Designing an antibody against a DUF739 family protein

How can an antibody cover exposed hydrophobic side chains while also satisfying the charged and polar groups among them? That is the problem posed by this site, a stretch of helices and loops on a bacterial DUF739 family protein. All structures and outcomes here are computed, and none has been checked by experiment.

Target: MAYNHNKLRGKIKEVIGSEVEFAKLLGISQTTLSAKLNNKVDFTRTEILRITEKLKLSQEEFYDVFFLKN

Starting antibody Fv: VH: EVQLVESGGGVVQPGRSLRLSCAASGFTVSDYHMHWVRQAPGKGPEWVAVILRNSGNTHSADSVKGRFTISRDNSFNTLYLQMNSLGPEDTAVYYCARQMPPKKGRPFIFGFDFWGQGTLVTVSS VL: QSVLTQPPSVSGAPGQRVTISCTGSSSDSGDIQKFHWYQQLPGRAPKLLIFDDNKRPSGVPDRFSGSKSGTSASLAITGLQTEDEAYYYCQSIDISKGEMVFGGGTKVTVL

Binder residues carry HC (heavy chain) or LC (light chain), and unprefixed residues belong to the target. Numbering is sequential along each chain. Each round is compared with the current lead, initially the starting design.

1. Problem: What does HC F108L/LC I95V do, shrinking hydrophobic residues in CDR-H3 and CDR-L3? Solution: The modelled interaction gets stronger, and this becomes the current lead. HC L108 gives up T52 but keeps S58, Q59 and F62, while LC V95 adds I48 to R45, L49 and F62. HC H33 gains a hydrogen bond to the Q59 backbone. Smaller side chains may seat the loops better, though neither swap can be credited alone.

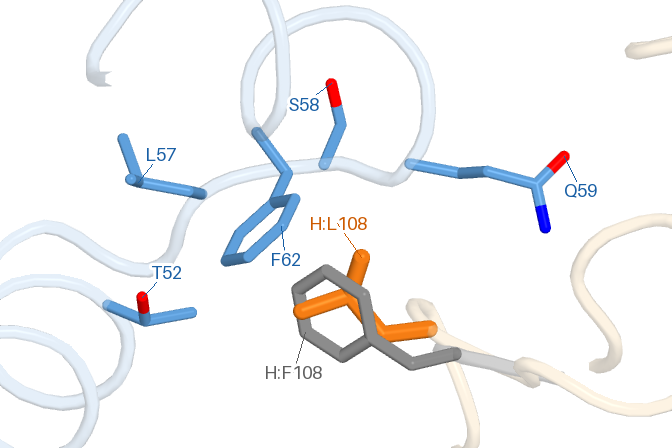
HC F108L beside T52, L57, S58, Q59 and F62, with the old side chain gray, the new one orange and target residues blue. Each close-up shows one of several predicted models, with close polar atoms joined by dashes; only those that persist from model to model count as bonds in the text.

2. Problem: How does HC P107K fare, replacing a rigid proline in CDR-H3? Solution: It comes out ahead in the prediction and is carried forward. The proline's backbone hydrogen bond with Q59 disappears, and lysine only grazes that residue. However, HC Q99 now meets Q59 and LC D28 meets L49, so the benefit may come indirectly from a freer loop.

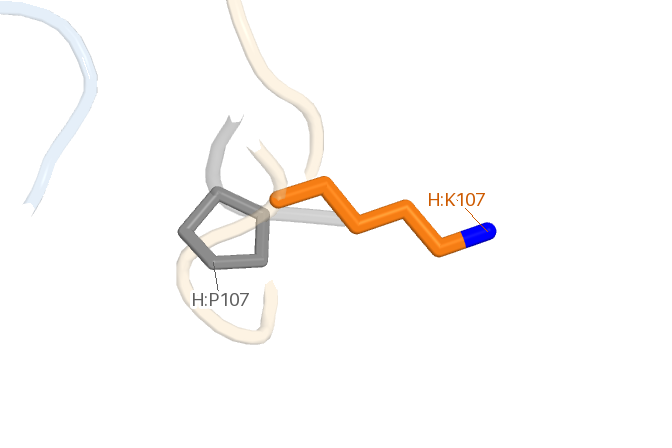
HC P107K, with no target residue close enough to draw.

3. Problem: What happens with HC R53K, exchanging positive residues in CDR-H2? Solution: The prediction is essentially unchanged, and the current lead stays. Arginine's salt bridge with E60 gives way to simple contact. Keeping a positive charge near this acid may be enough.

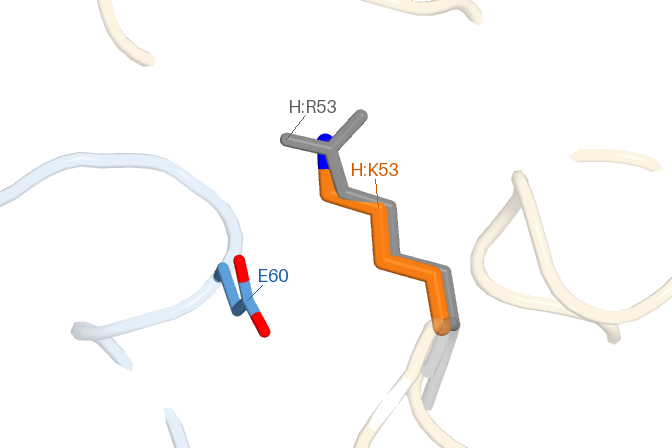
HC R53K next to E60.

4. Problem: What about HC K107P/LC K97L, removing lysines from CDR-H3 and CDR-L3? Solution: The pair underperforms in silico. HC P107 only brushes L57, S58 and Q59, LC 97 skims F67 as before, and LC D28 loses L49. This fits a preference for lysine at HC 107, although the LC swap may contribute.

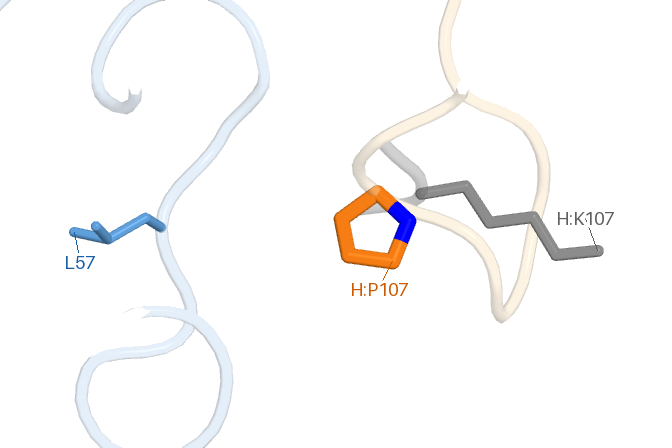
HC K107P near L57.

5. Problem: How does HC L52E/HC L108Y fare, adding an acid to CDR-H2 and a ring to CDR-H3? Solution: The predicted effect is strongly negative. HC E52 still touches Y63 but lies near D64, where like charges probably repel. HC Y108 hydrogen-bonds to the L57 backbone yet leaves F62. The bonds from HC H33 to Q59 and HC N54 to E60 also vanish. Either swap could be responsible.

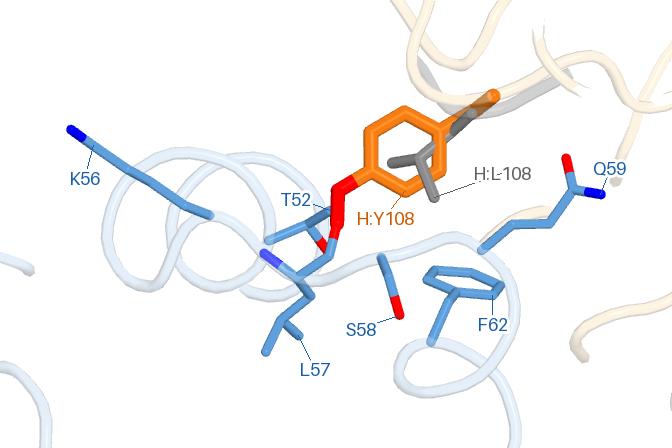
HC L108Y among T52, K56, L57, S58, Q59 and F62.

6. Problem: Does LC S29T, adding a methyl group in CDR-L1, matter? Solution: The design stays level in the prediction and is not kept. Neither side chain makes lasting contact with the target, which probably explains the tolerance.

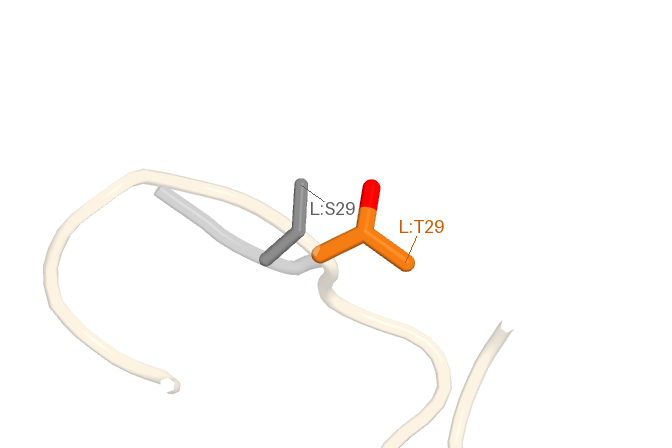
LC S29T, with no target residue within drawing range.

7. Problem: What follows from HC V50Y/HC M100H, placing rings in CDR-H2 and CDR-H3? Solution: The modelled interaction gets much weaker. HC Y50 touches Y63 as valine does, but HC H59 loses both Y63 and F67, suggesting crowding. HC H100 lacks methionine's backbone hydrogen bond to Q59, and HC H33 loses its bond there too. The swaps' effects cannot be separated.

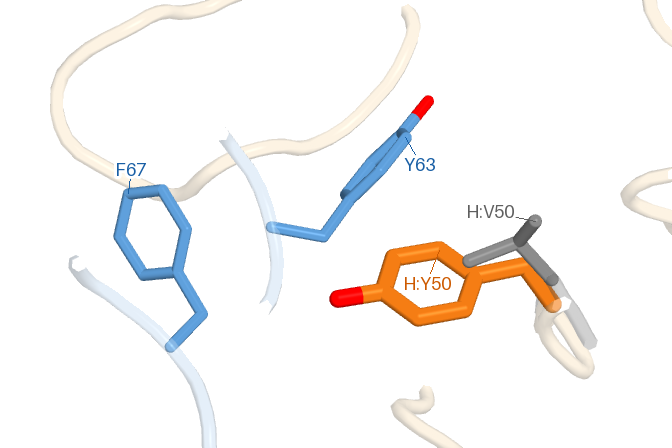
HC V50Y beside Y63 and F67.

8. Problem: And HC L52H/HC I109E, making CDR-H2 and CDR-H3 more polar? Solution: This comes out far behind in the prediction. HC H52 retains Y63, and HC E109 retains the backbone hydrogen bond to Q59. The losses are nearby: HC H33 lets go of Y63 and the Q59 backbone, and HC N54 no longer bonds to E60. One or both polar replacements may unsettle the loops.

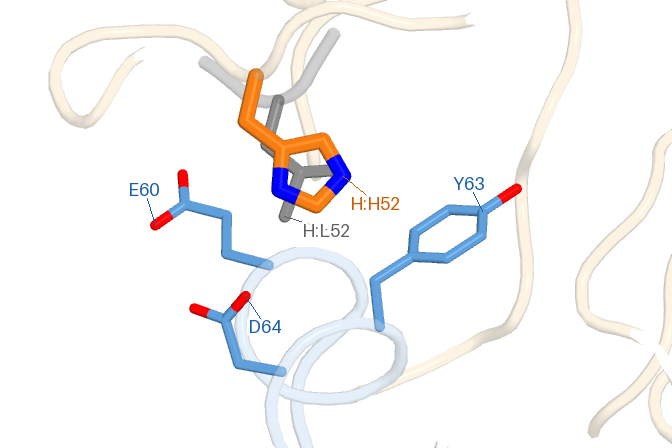
HC L52H near E60, Y63 and D64.

9. Problem: What does HC L52V/LC V95K do, shortening a CDR-H2 residue and charging CDR-L3? Solution: It is expected to hurt badly. HC V52 still reaches Y63. LC K95 keeps L49 and F62 but loses R45 and I48, while CDR-L1 sheds contacts with L49 and T52. Lysine may suit this largely hydrophobic patch poorly, though the pairing leaves that uncertain.

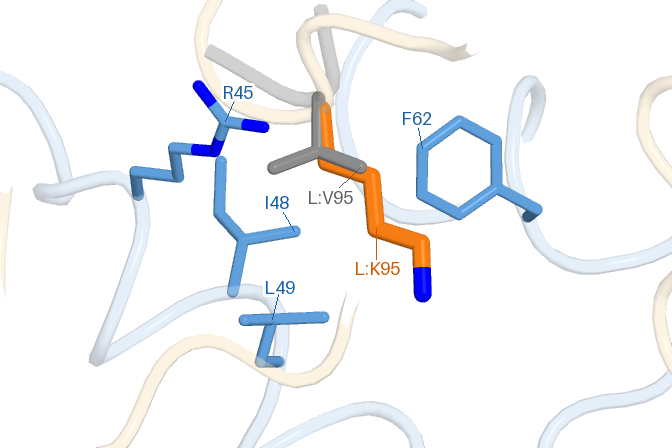
LC V95K among R45, I48, L49 and F62.

10. Problem: How about HC V50K/HC F110Y, adding a charge to CDR-H2 and a hydroxyl to CDR-H3? Solution: The design underperforms heavily in silico. HC K50 stays against Y63, and HC Y110 touches Y63 as well as F62. Meanwhile LC V95 loses F62, LC Q33 loses L49 and HC Q99 loses Q59. Burying either polar group could be costly.

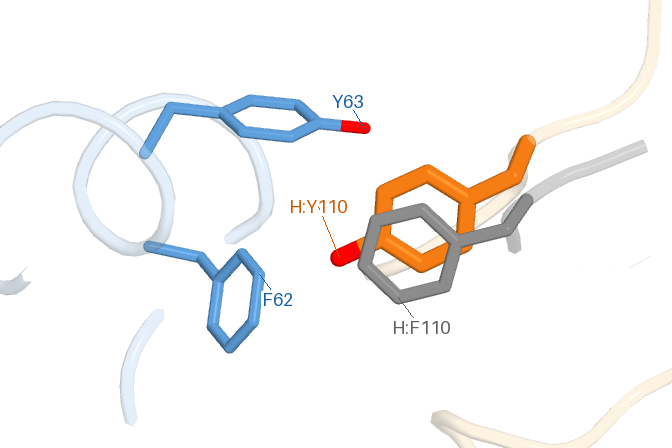
HC F110Y beside F62 and Y63.

11. Problem: What comes of HC S55R/LC D28Y, enlarging residues in CDR-H2 and CDR-L1? Solution: The predicted effect is negative. Neither new side chain holds a steady contact. HC S55 has only a glancing contact with D64 to lose, whereas LC D28 gives up L49 and a hydrogen bond to T46, making it the likelier cause.

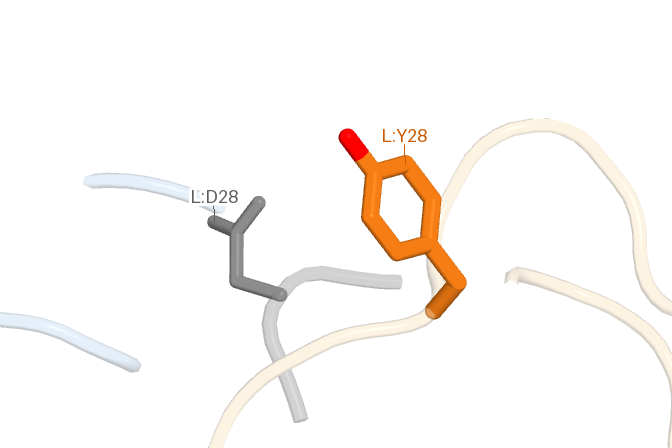
LC D28Y, with the old binder laid onto the new pose and no target residue close enough to draw.

12. Problem: Does LC Q33L, making CDR-L1 more hydrophobic, change anything? Solution: The modelled interaction holds about steady, so the current lead remains. Leucine rests against L49 as glutamine does, while LC D28 slips off it. Any hydrophobic gain may be offset by that loss.

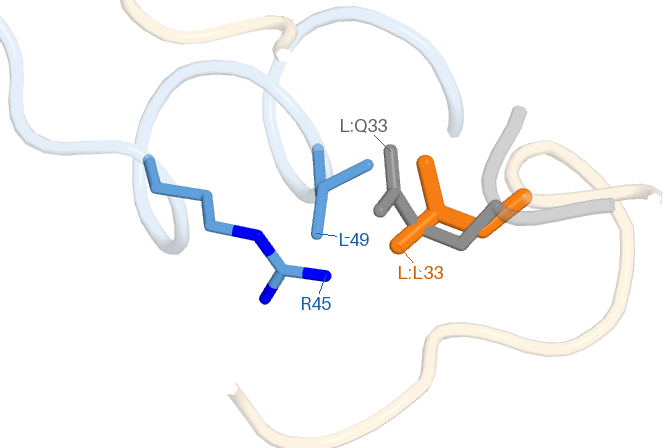
LC Q33L near R45 and L49.

13. Problem: What happens when LC I93P puts proline into CDR-L3? Solution: The predicted effect is neutral, and the swap is not adopted. Isoleucine touches F62, while proline has no persistent partner, so this particular contact seems dispensable.

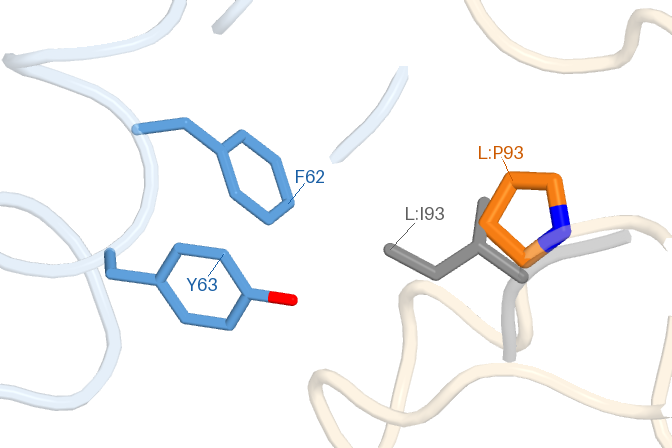
LC I93P near F62 and Y63.

14. Problem: How does HC R53Y fare, trading a CDR-H2 charge for a ring? Solution: It falls far behind in the prediction. Tyrosine touches E60 without a salt bridge, and HC N54 loses its hydrogen bond to E60. Since lysine is tolerated without that bridge, the likely need is positive charge or a slender, flexible side chain.

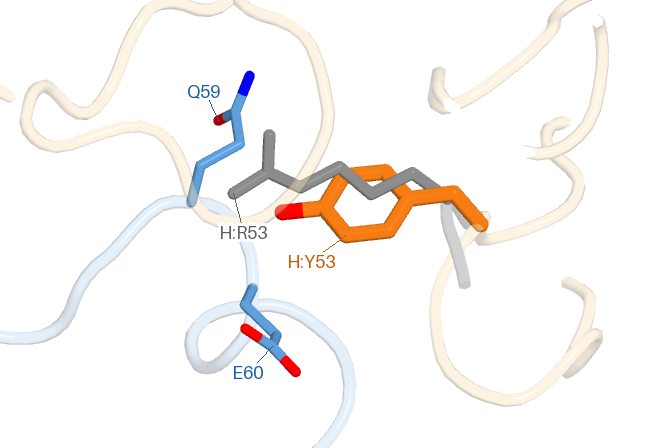
HC R53Y beside Q59 and E60.

15. Problem: What about HC N57Y/LC I32G, growing a CDR-H2 side chain and removing one from CDR-L1? Solution: The modelled interaction becomes far weaker. HC Y57 trades a hydrogen bond to D64 for bonds to the F67 and K69 backbones, and lies against F67 and L68. LC G32 loses T52 and scarcely reaches L49. The new contacts apparently cannot repay the losses, whichever swap matters more.

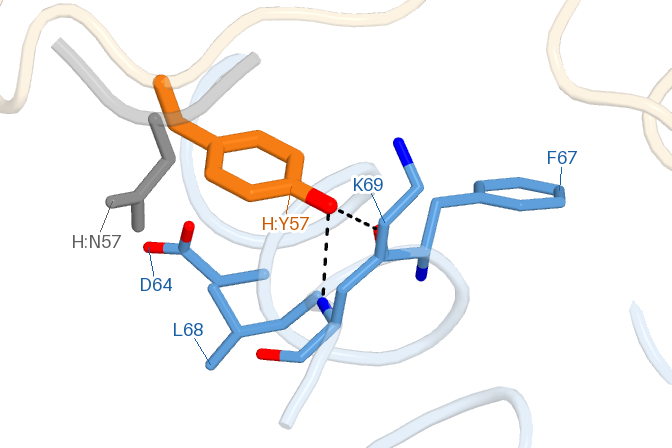
HC N57Y among D64, F67, L68 and K69.

16. Problem: What does LC V95K do by itself? Solution: The predicted effect is strongly negative. Of valine's partners R45, I48, L49 and F62, lysine keeps only F62, and LC D28 and LC Q33 both lose L49. A long, positive side chain probably fits poorly among hydrophobic residues next to R45. This swap alone could account for round 9.

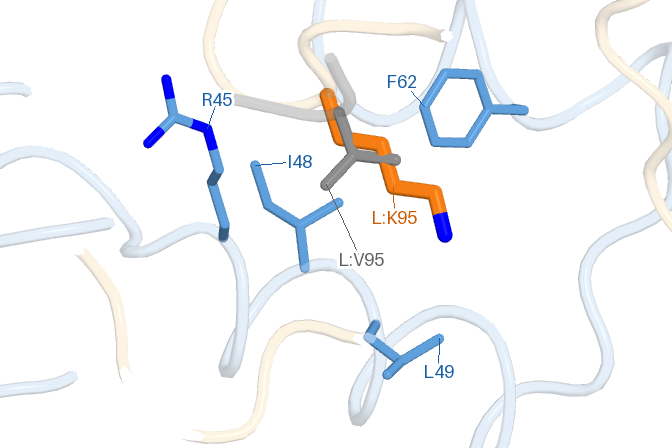
LC V95K alongside R45, I48, L49 and F62.

The best design overall comes from round 2 and carries HC P107K/HC F108L/LC I95V. It far outperforms the start in silico, and its interface is predicted with confidence.

Final design: VH: EVQLVESGGGVVQPGRSLRLSCAASGFTVSDYHMHWVRQAPGKGPEWVAVILRNSGNTHSADSVKGRFTISRDNSFNTLYLQMNSLGPEDTAVYYCARQMPPKKGRKLIFGFDFWGQGTLVTVSS VL: QSVLTQPPSVSGAPGQRVTISCTGSSSDSGDIQKFHWYQQLPGRAPKLLIFDDNKRPSGVPDRFSGSKSGTSASLAITGLQTEDEAYYYCQSIDVSKGEMVFGGGTKVTVL

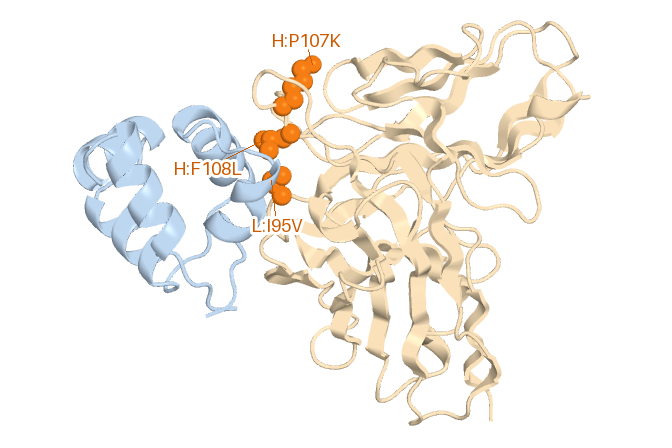
The final complex, with the target pale blue, the binder pale orange and side chains that differ from the start as orange spheres.

What does this target want? The predictions favor compact hydrophobic residues around I48, L49 and F62, with valine at LC 95 and leucine at HC 108, supported by LC I32 and HC F110. Y63 is covered by HC V50 and HC L52, along with HC H33 and HC H59. Every replacement at HC 50 or HC 52 comes out behind, though always with a second swap.

On the polar side, the predictions favor arginine or lysine at HC 53 facing E60, and lysine over proline at HC 107. They also favor keeping the hydrogen bonds from HC H33 and the CDR-H3 backbone to Q59, HC N54 to E60, HC N57 to D64 and LC D28 to T46. LC 29, LC 33 and LC 93 tolerate the swaps tried. The clearest things to avoid are lysine at LC 95 and tyrosine at HC 53, with more tentative warnings against an acid near D64 and bulk or charge against Y63.